Designing a minibinder against a non-specific lipid-transfer protein

Target, a non-specific lipid-transfer protein from Acalypheae: MRHLAGLLTILMLILGSAAGDPLPPCTVIVNQLNPCVPFLTRNVATPSQTCCGGVRYLANYSSSKGDRISICQCIEGSQSMFPLIDFSLISNLPASCSVPITLPKITPTFDCSTV

Starting binder, 77 residues: SRRLRIMMELYGMLERNYERVQEELAAKRAELAANPGGSNAAALAKSISEDEAYLKAMIPFFDKMEEMMEEEMRAQS

Modelled complex:
């Protein structure tokens, strides 16, 4: 009993440590791409250094399928709130920023469960 | 409405970011003006240009968001 309780406690600490930081609210997630607006509105050909910093922030959550789905849904759900944005350009950001993640080509009907 | 509250929260976060970029741009311009031949001048000039593009792109973006928030308020009255 005492050995099992100690092992369970250690396992819970390990699982908690491995879970990483909780995903922030959607407004915070979407705001990470705010510096990318000149690129996403086609006003500049390449994303700024600050824009790429936002992409790297999102990359910290890329290992969890649940987090990838949640980020996708936040971006997809924001389409009607962000006028002038070409959401199809979001998928170009990782390569343009040399960040080794994939972001979806957001369309009105994109299925976030596939990320 | 939930949509309007989310739009207003996001708008406020974007305004704070816009103001921060204005402050940083002013500091970068002052730094470049103080040492235009410095080893960091090319990087500063690039960063200044990026900040200017950001501030310019955000003006019509804010204008459109204000219109959308006004429409949302009317739809709920």
């Amino acid at each position: 009993m005492r050995h099992l309780a100690g092992l369970l406690t250690i396992l819970m600490l390990i699982l908690g440590s491995a879970a990483g930081d909780p995903l922030p609210p959607c407004t915070v997630i979407v705001n990470q791409l705010n510096p990318c607006v000149p690129f996403l509105t086609r006003n500049v050909a390449t994303p700024s250094q600050t824009c790429c910093g936002g992409v790297r922030y999102l990359a910290n959550y890329s290992s969890s399928k649940g987090d990838r789905i949640s980020i996708c849904q936040c971006i997809e759900g924001s389409q009607s709130m962000f006028p002038l944005i070409d959401f199809s350009l979001i998928s170009n950001l990782p390569a343009s920023c040399s960040v080794p993640i994939t972001l979806p080509k957001i369309t009105p009907t994109f299925d976030c469960s596939t990320v | 409405s939930r949509r309007l509250r989310i739009m207003m929260e996001l708008y406020g976060m974007l305004e704070r970011n816009y103001e921060r970029v204005q402050e940083e741009l002013a500091a970068k311009r002052a730094e470049l003006a103080a040492n235009p031949g410095g080893s960091n001048a090319a990087a500063l000039a690039k960063s200044i240009s990026e900040d200017e593009a950001y501030l310019k792109a955000m003006i019509p973006f804010f204008d459109k968001m204000e219109e959308m928030m006004e429409e949302e308020m009317r739809a709920q009255s």

The site includes a helical stretch of the target from T27 to T41, the nearby N43, V44, S48 and Q49, and a largely hydrophobic segment from S80 to I85. The binder's first helix lies against target T27, V28, N31, N34 and S80 to F82. Its second runs from target S48 and Q49, past N34 to P38, to the hydrophobic segment.

All structures and outcomes here are computed predictions, with nothing measured. Each round compares a substitution with the reference, the best design up to that point.

1. If F61L is made, is the predicted binder stronger or weaker? Much stronger. In the second helix, binder F61 rests against target F82 and I85. Leucine keeps F82 and trades I85 for V37, while binder L14 and M65 also gain contact with F82. The smaller, branched side chain may let both helices settle around the target's aromatic ring. F61L enters the reference.

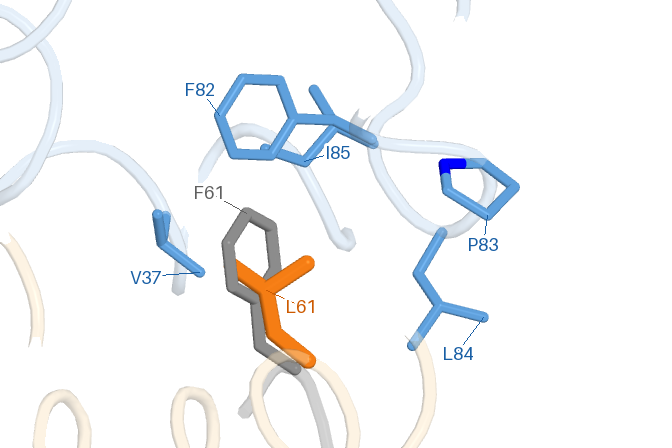
F61L, with the old side chain in gray, the new one in orange, and target V37, F82, P83, L84 and I85 in blue. The close-ups each come from a single predicted structure, whose polar contacts are dashed; the text goes by what most predictions agree on, which may be fewer bonds.

2. Is the binder predicted to bind better with A57M? No, worse. Binder A57, in the second helix, sits against target P38. Methionine reaches to T41 and N43 instead, and binder A53 picks up P38. The long side chain seems a poor exchange for the close fit of a methyl group against proline. The reference keeps A57.

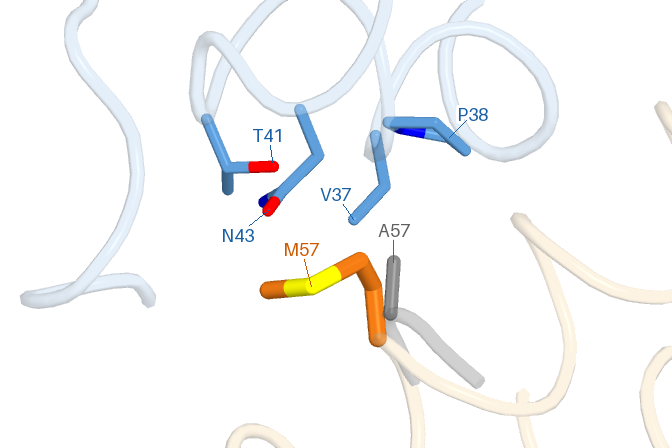
A57M beside target V37, P38, T41 and N43.

3. Is predicted binding lost with K46L? No, it is preserved. Lysine and leucine alike only graze target Q49 from this second-helix position. With so little contact, swapping a charge for a hydrocarbon probably matters little to the interface. The reference is unchanged.

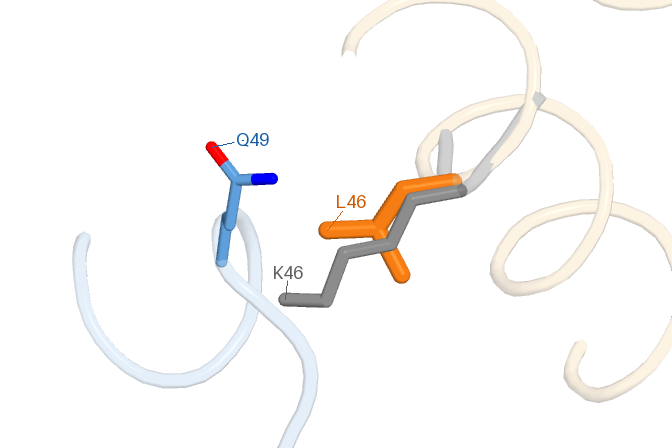
K46L near target Q49.

4. Is modelled binding preserved, improved or reduced following N17S? Preserved. Binder N17, in the first helix, hydrogen-bonds to target N31. The shorter serine bonds to target N34 instead, and binder L61 loses contact with target F82. One polar partner appears to stand in for the other, and N17 stays.

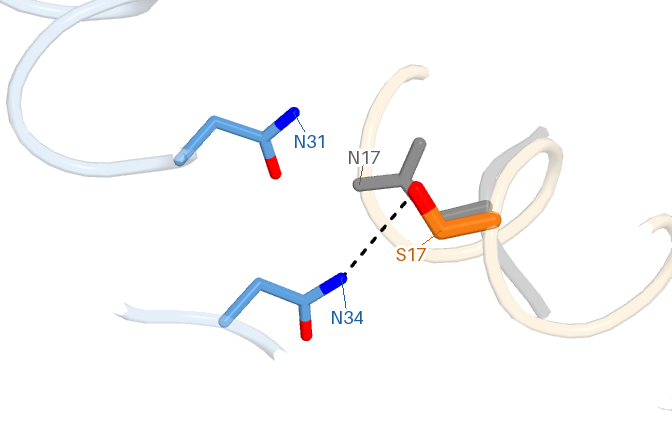
N17S with target N31 and N34.

5. Would you expect a stronger or weaker binder from E50L? Much weaker, by prediction. Binder E50, in the second helix, lies against target S48 and hydrogen-bonds to the backbone of Q49. Leucine keeps the S48 contact but cannot make the bond. Elsewhere, binder L10 gains target V30 and binder L61 gains L84 and I85, while binder I6 and A57 lose M81 and P38, respectively. The added packing apparently cannot offset these losses, and E50 is retained.

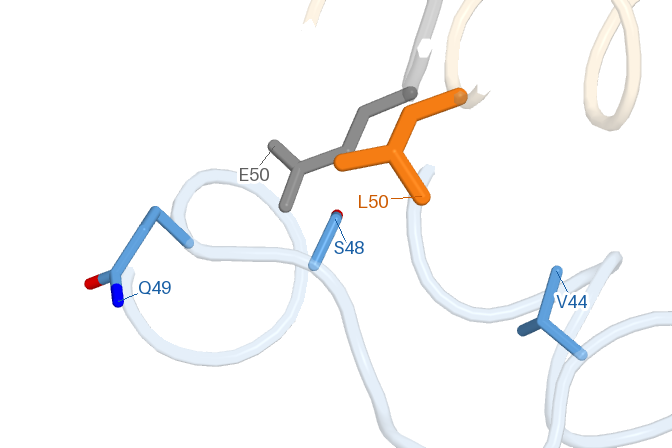
E50L alongside target V44, S48 and Q49.

6. Does M58Q give better predicted binding? Yes, better. Binder M58, in the second helix, packs against target V37, whereas glutamine hydrogen-bonds to target N34. Binder N17 gains a bond to N34 too, and binder L10 meets target V30. An amide can both donate and accept hydrogen bonds, which plausibly suits the polar cluster around this asparagine. M58Q joins F61L in the reference.

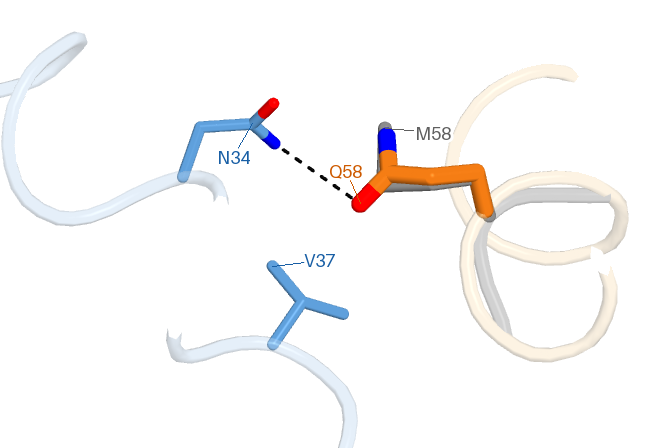
M58Q with target N34 and V37.

7. Does K64Y cost the design any predicted binding? No, it holds about level. Binder K64, late in the second helix, touches target P83 and L84, and tyrosine keeps only P83. Binder P60 and L61 take up L84, and binder A53 gains target P38, but binder I6 loses M81 and binder M68 loses P83. The ring seems to redistribute packing without net benefit, so K64 remains.

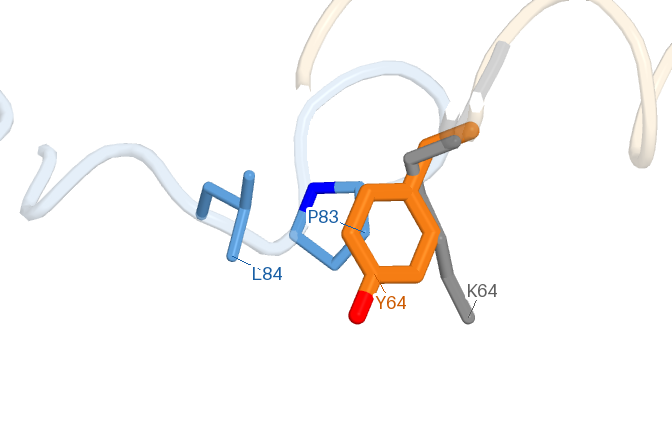
K64Y next to target P83 and L84.

8. Following I6V, is computed binding preserved, improved or reduced? Preserved. Both isoleucine and valine reach target M81 from the binder's first helix. Valine is one carbon smaller but similarly branched and hydrophobic, which appears sufficient here. The reference keeps I6.

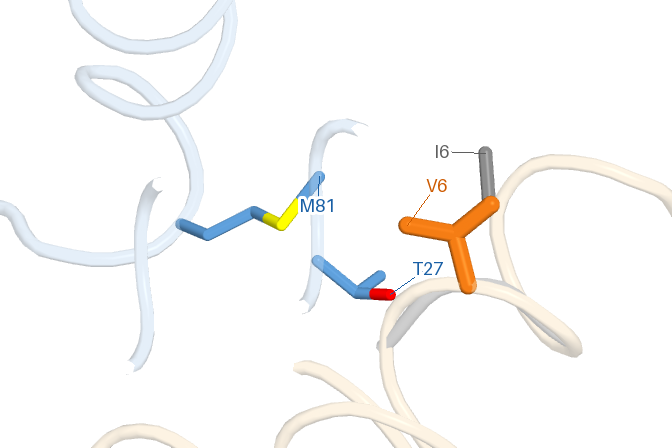
I6V with target T27 and M81.

9. With R3L, is the binder predicted to be stronger or weaker? Neither; it is comparable to the reference. Binder R3, near the start of the first helix, hydrogen-bonds to target S80. Leucine gives up that bond and only brushes M81, while binder A53 gains contact with target P38. The bond may be worth little at the rim of the site, where water can compete for it. R3L is not carried forward.

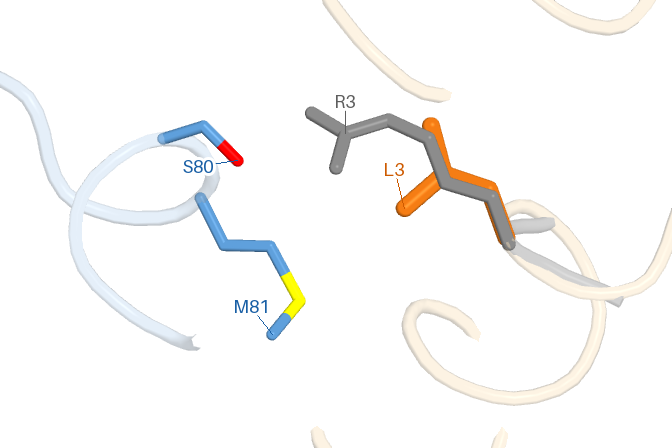
R3L beside target S80 and M81.

10. Is the target expected to be bound better with E50I? No, worse. Isoleucine loses the glutamate's hydrogen bond to the backbone of target Q49 and scarcely reaches S48. Binder I6 also parts from target M81. Together with E50L, this suggests that a hydrocarbon cannot replace the polar tip at binder position 50. The glutamate stays.

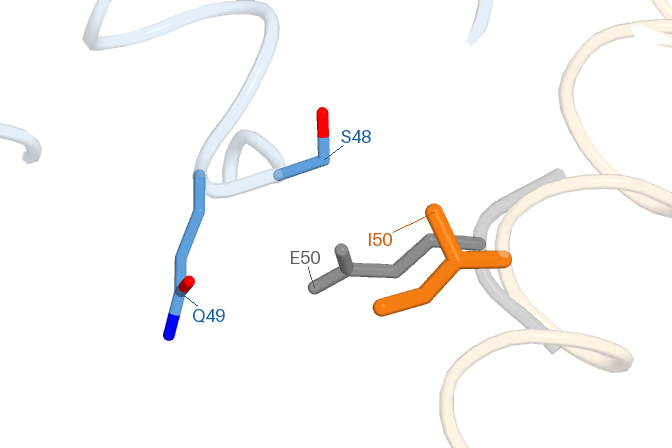
E50I near target S48 and Q49.

11. Is modelled binding lost with Q58R? Yes, it declines sharply. Binder Q58 hydrogen-bonds to target N34, but the arginine variant cannot be placed reliably on the target, so its contacts are unknown. Since methionine and glutamine both fit, arginine's extra length or positive charge may be the difficulty. The reference keeps Q58.

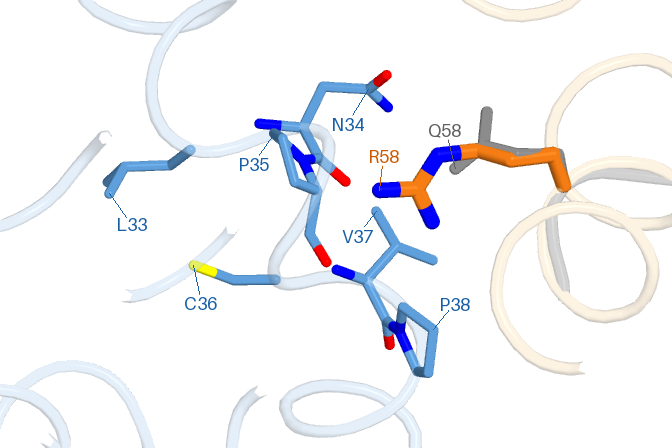
Q58R laid onto the earlier design's pose, with target L33 through P38.

12. Does L14F preserve, improve or reduce predicted binding? It improves it. Binder L14, in the first helix, contacts target N34 and F82. Phenylalanine keeps both and adds N31. Binder R3 also gains packing against target M81, while binder L61 gives up F82. The broad ring plausibly fills more of the space between the target's helix and its aromatic F82. The reference becomes F61L+M58Q+L14F.

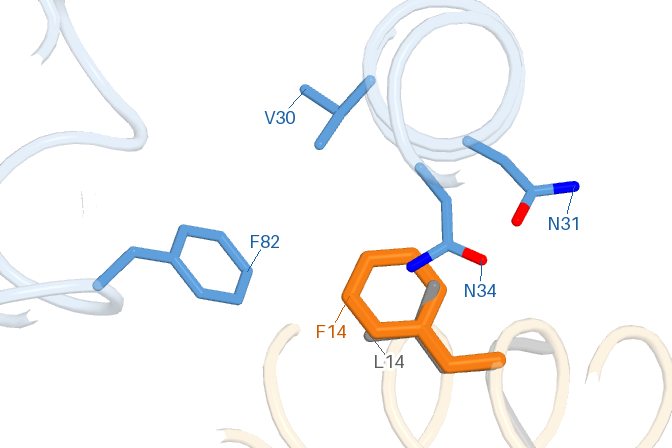
L14F among target V30, N31, N34 and F82.

13. If A57N is made, would you call the modelled binder stronger or weaker? Neither; it is about as before. Asparagine keeps alanine's contact with target P38 and adds packing and a hydrogen bond with N43. However, binder Y54 loses P38 and binder L61 loses target V37, so the changes may cancel. Unlike methionine, asparagine stays on P38, which could explain why it is tolerated. A57 is retained.

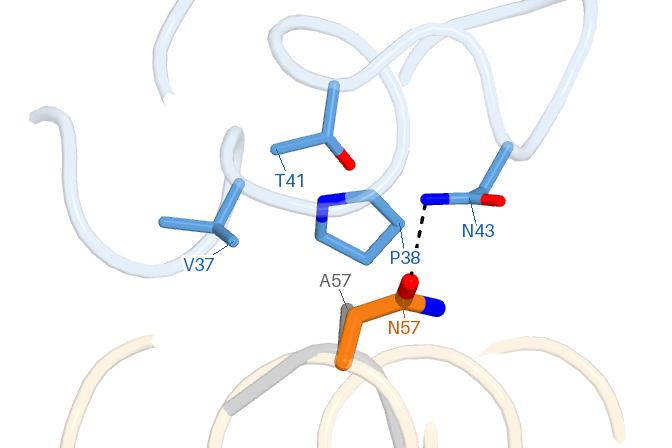
A57N beside target V37, P38, T41 and N43.

14. Is predicted binding better with Y54R? No, far worse. Binder Y54, in the second helix, hydrogen-bonds to target N34 and lies across N34, P35 and P38. No trustworthy arrangement of the complex emerges with arginine, so there are no new contacts to explain the result. A flexible, charged chain is probably a poor replacement for a flat ring against prolines. Y54 stays.

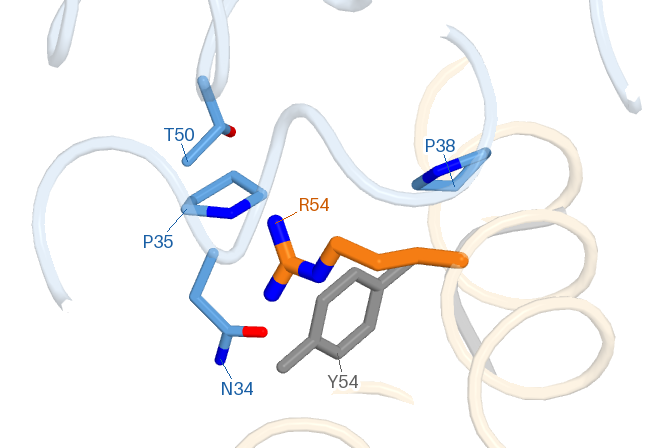
Y54R with target N34, P35, P38 and T50.

15. Is computed binding lost with E50Q? No, it is maintained. Like glutamate, glutamine rests on target S48 and hydrogen-bonds to the backbone of Q49. Set beside leucine and isoleucine, this suggests that the bond matters and the negative charge is dispensable. With no clear gain, the reference keeps E50.

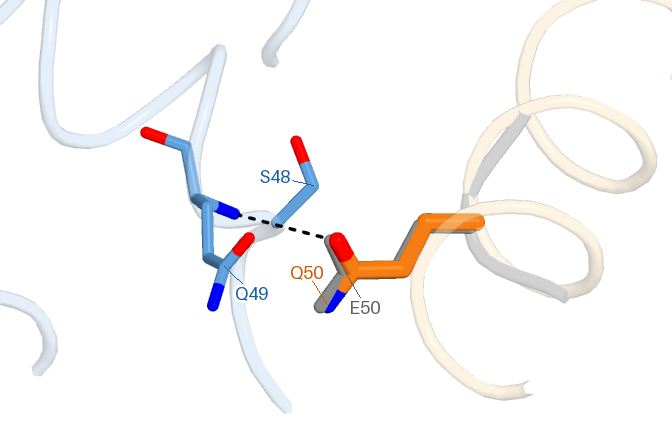
E50Q alongside target S48 and Q49.

16. Is expected binding preserved, improved or reduced following L61S? Greatly reduced. In the current reference, binder L61 packs against target V37 and I85. Serine makes only glancing contact with V37 and L84, and binder R3 and I6 both lose their packing against target M81. A small polar side chain probably leaves this hydrophobic patch underfilled. L61 is kept.

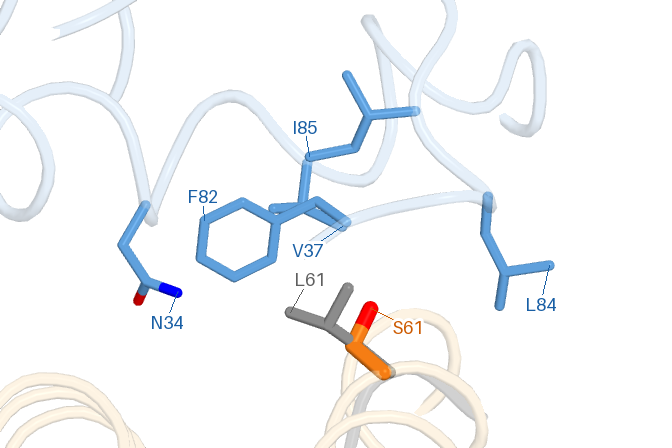
L61S among target N34, V37, F82, L84 and I85.

The best design overall is L14F+M58Q+F61L. It is predicted to bind far better than the starting binder, and its interface is modelled with confidence.

Final binder: SRRLRIMMELYGMFERNYERVQEELAAKRAELAANPGGSNAAALAKSISEDEAYLKAQIPLFDKMEEMMEEEMRAQS

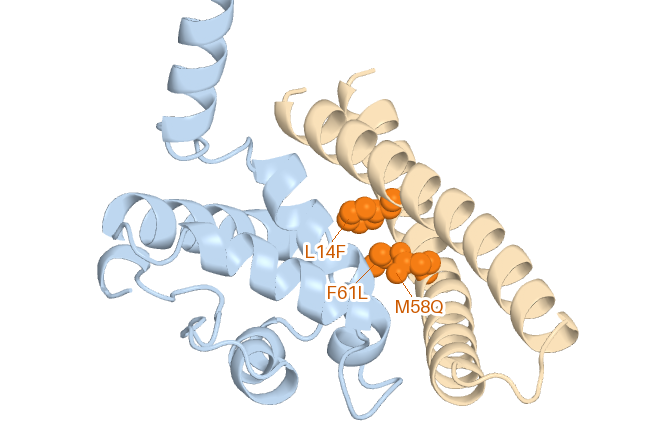
The final complex, with the target in pale blue, the binder in pale orange and the side chains that differ from the start as orange spheres.

The predictions favor a binder that covers the target's hydrophobic V37, M81, F82 and I85 while surrounding target N34 with hydrogen-bond partners. Binder position 61 does best with a medium aliphatic side chain, leucine faring far better than phenylalanine or serine, whereas position 14 prefers phenylalanine to leucine. Around target N34, the favored binder residues are a neutral amide at 58, tyrosine at 54 and a small polar residue, asparagine or serine, at 17. Binder position 50 appears to need a hydrogen bond to the backbone of target Q49, which either glutamate or glutamine supplies.

Binder positions 3, 6, 46 and 64 tolerate the substitutions tried, and 57 accepts alanine or asparagine, both of which stay against target P38. The predictions argue against arginine at binder 54 or 58, aliphatic residues at 50, methionine at 57 and a small polar side chain at 61.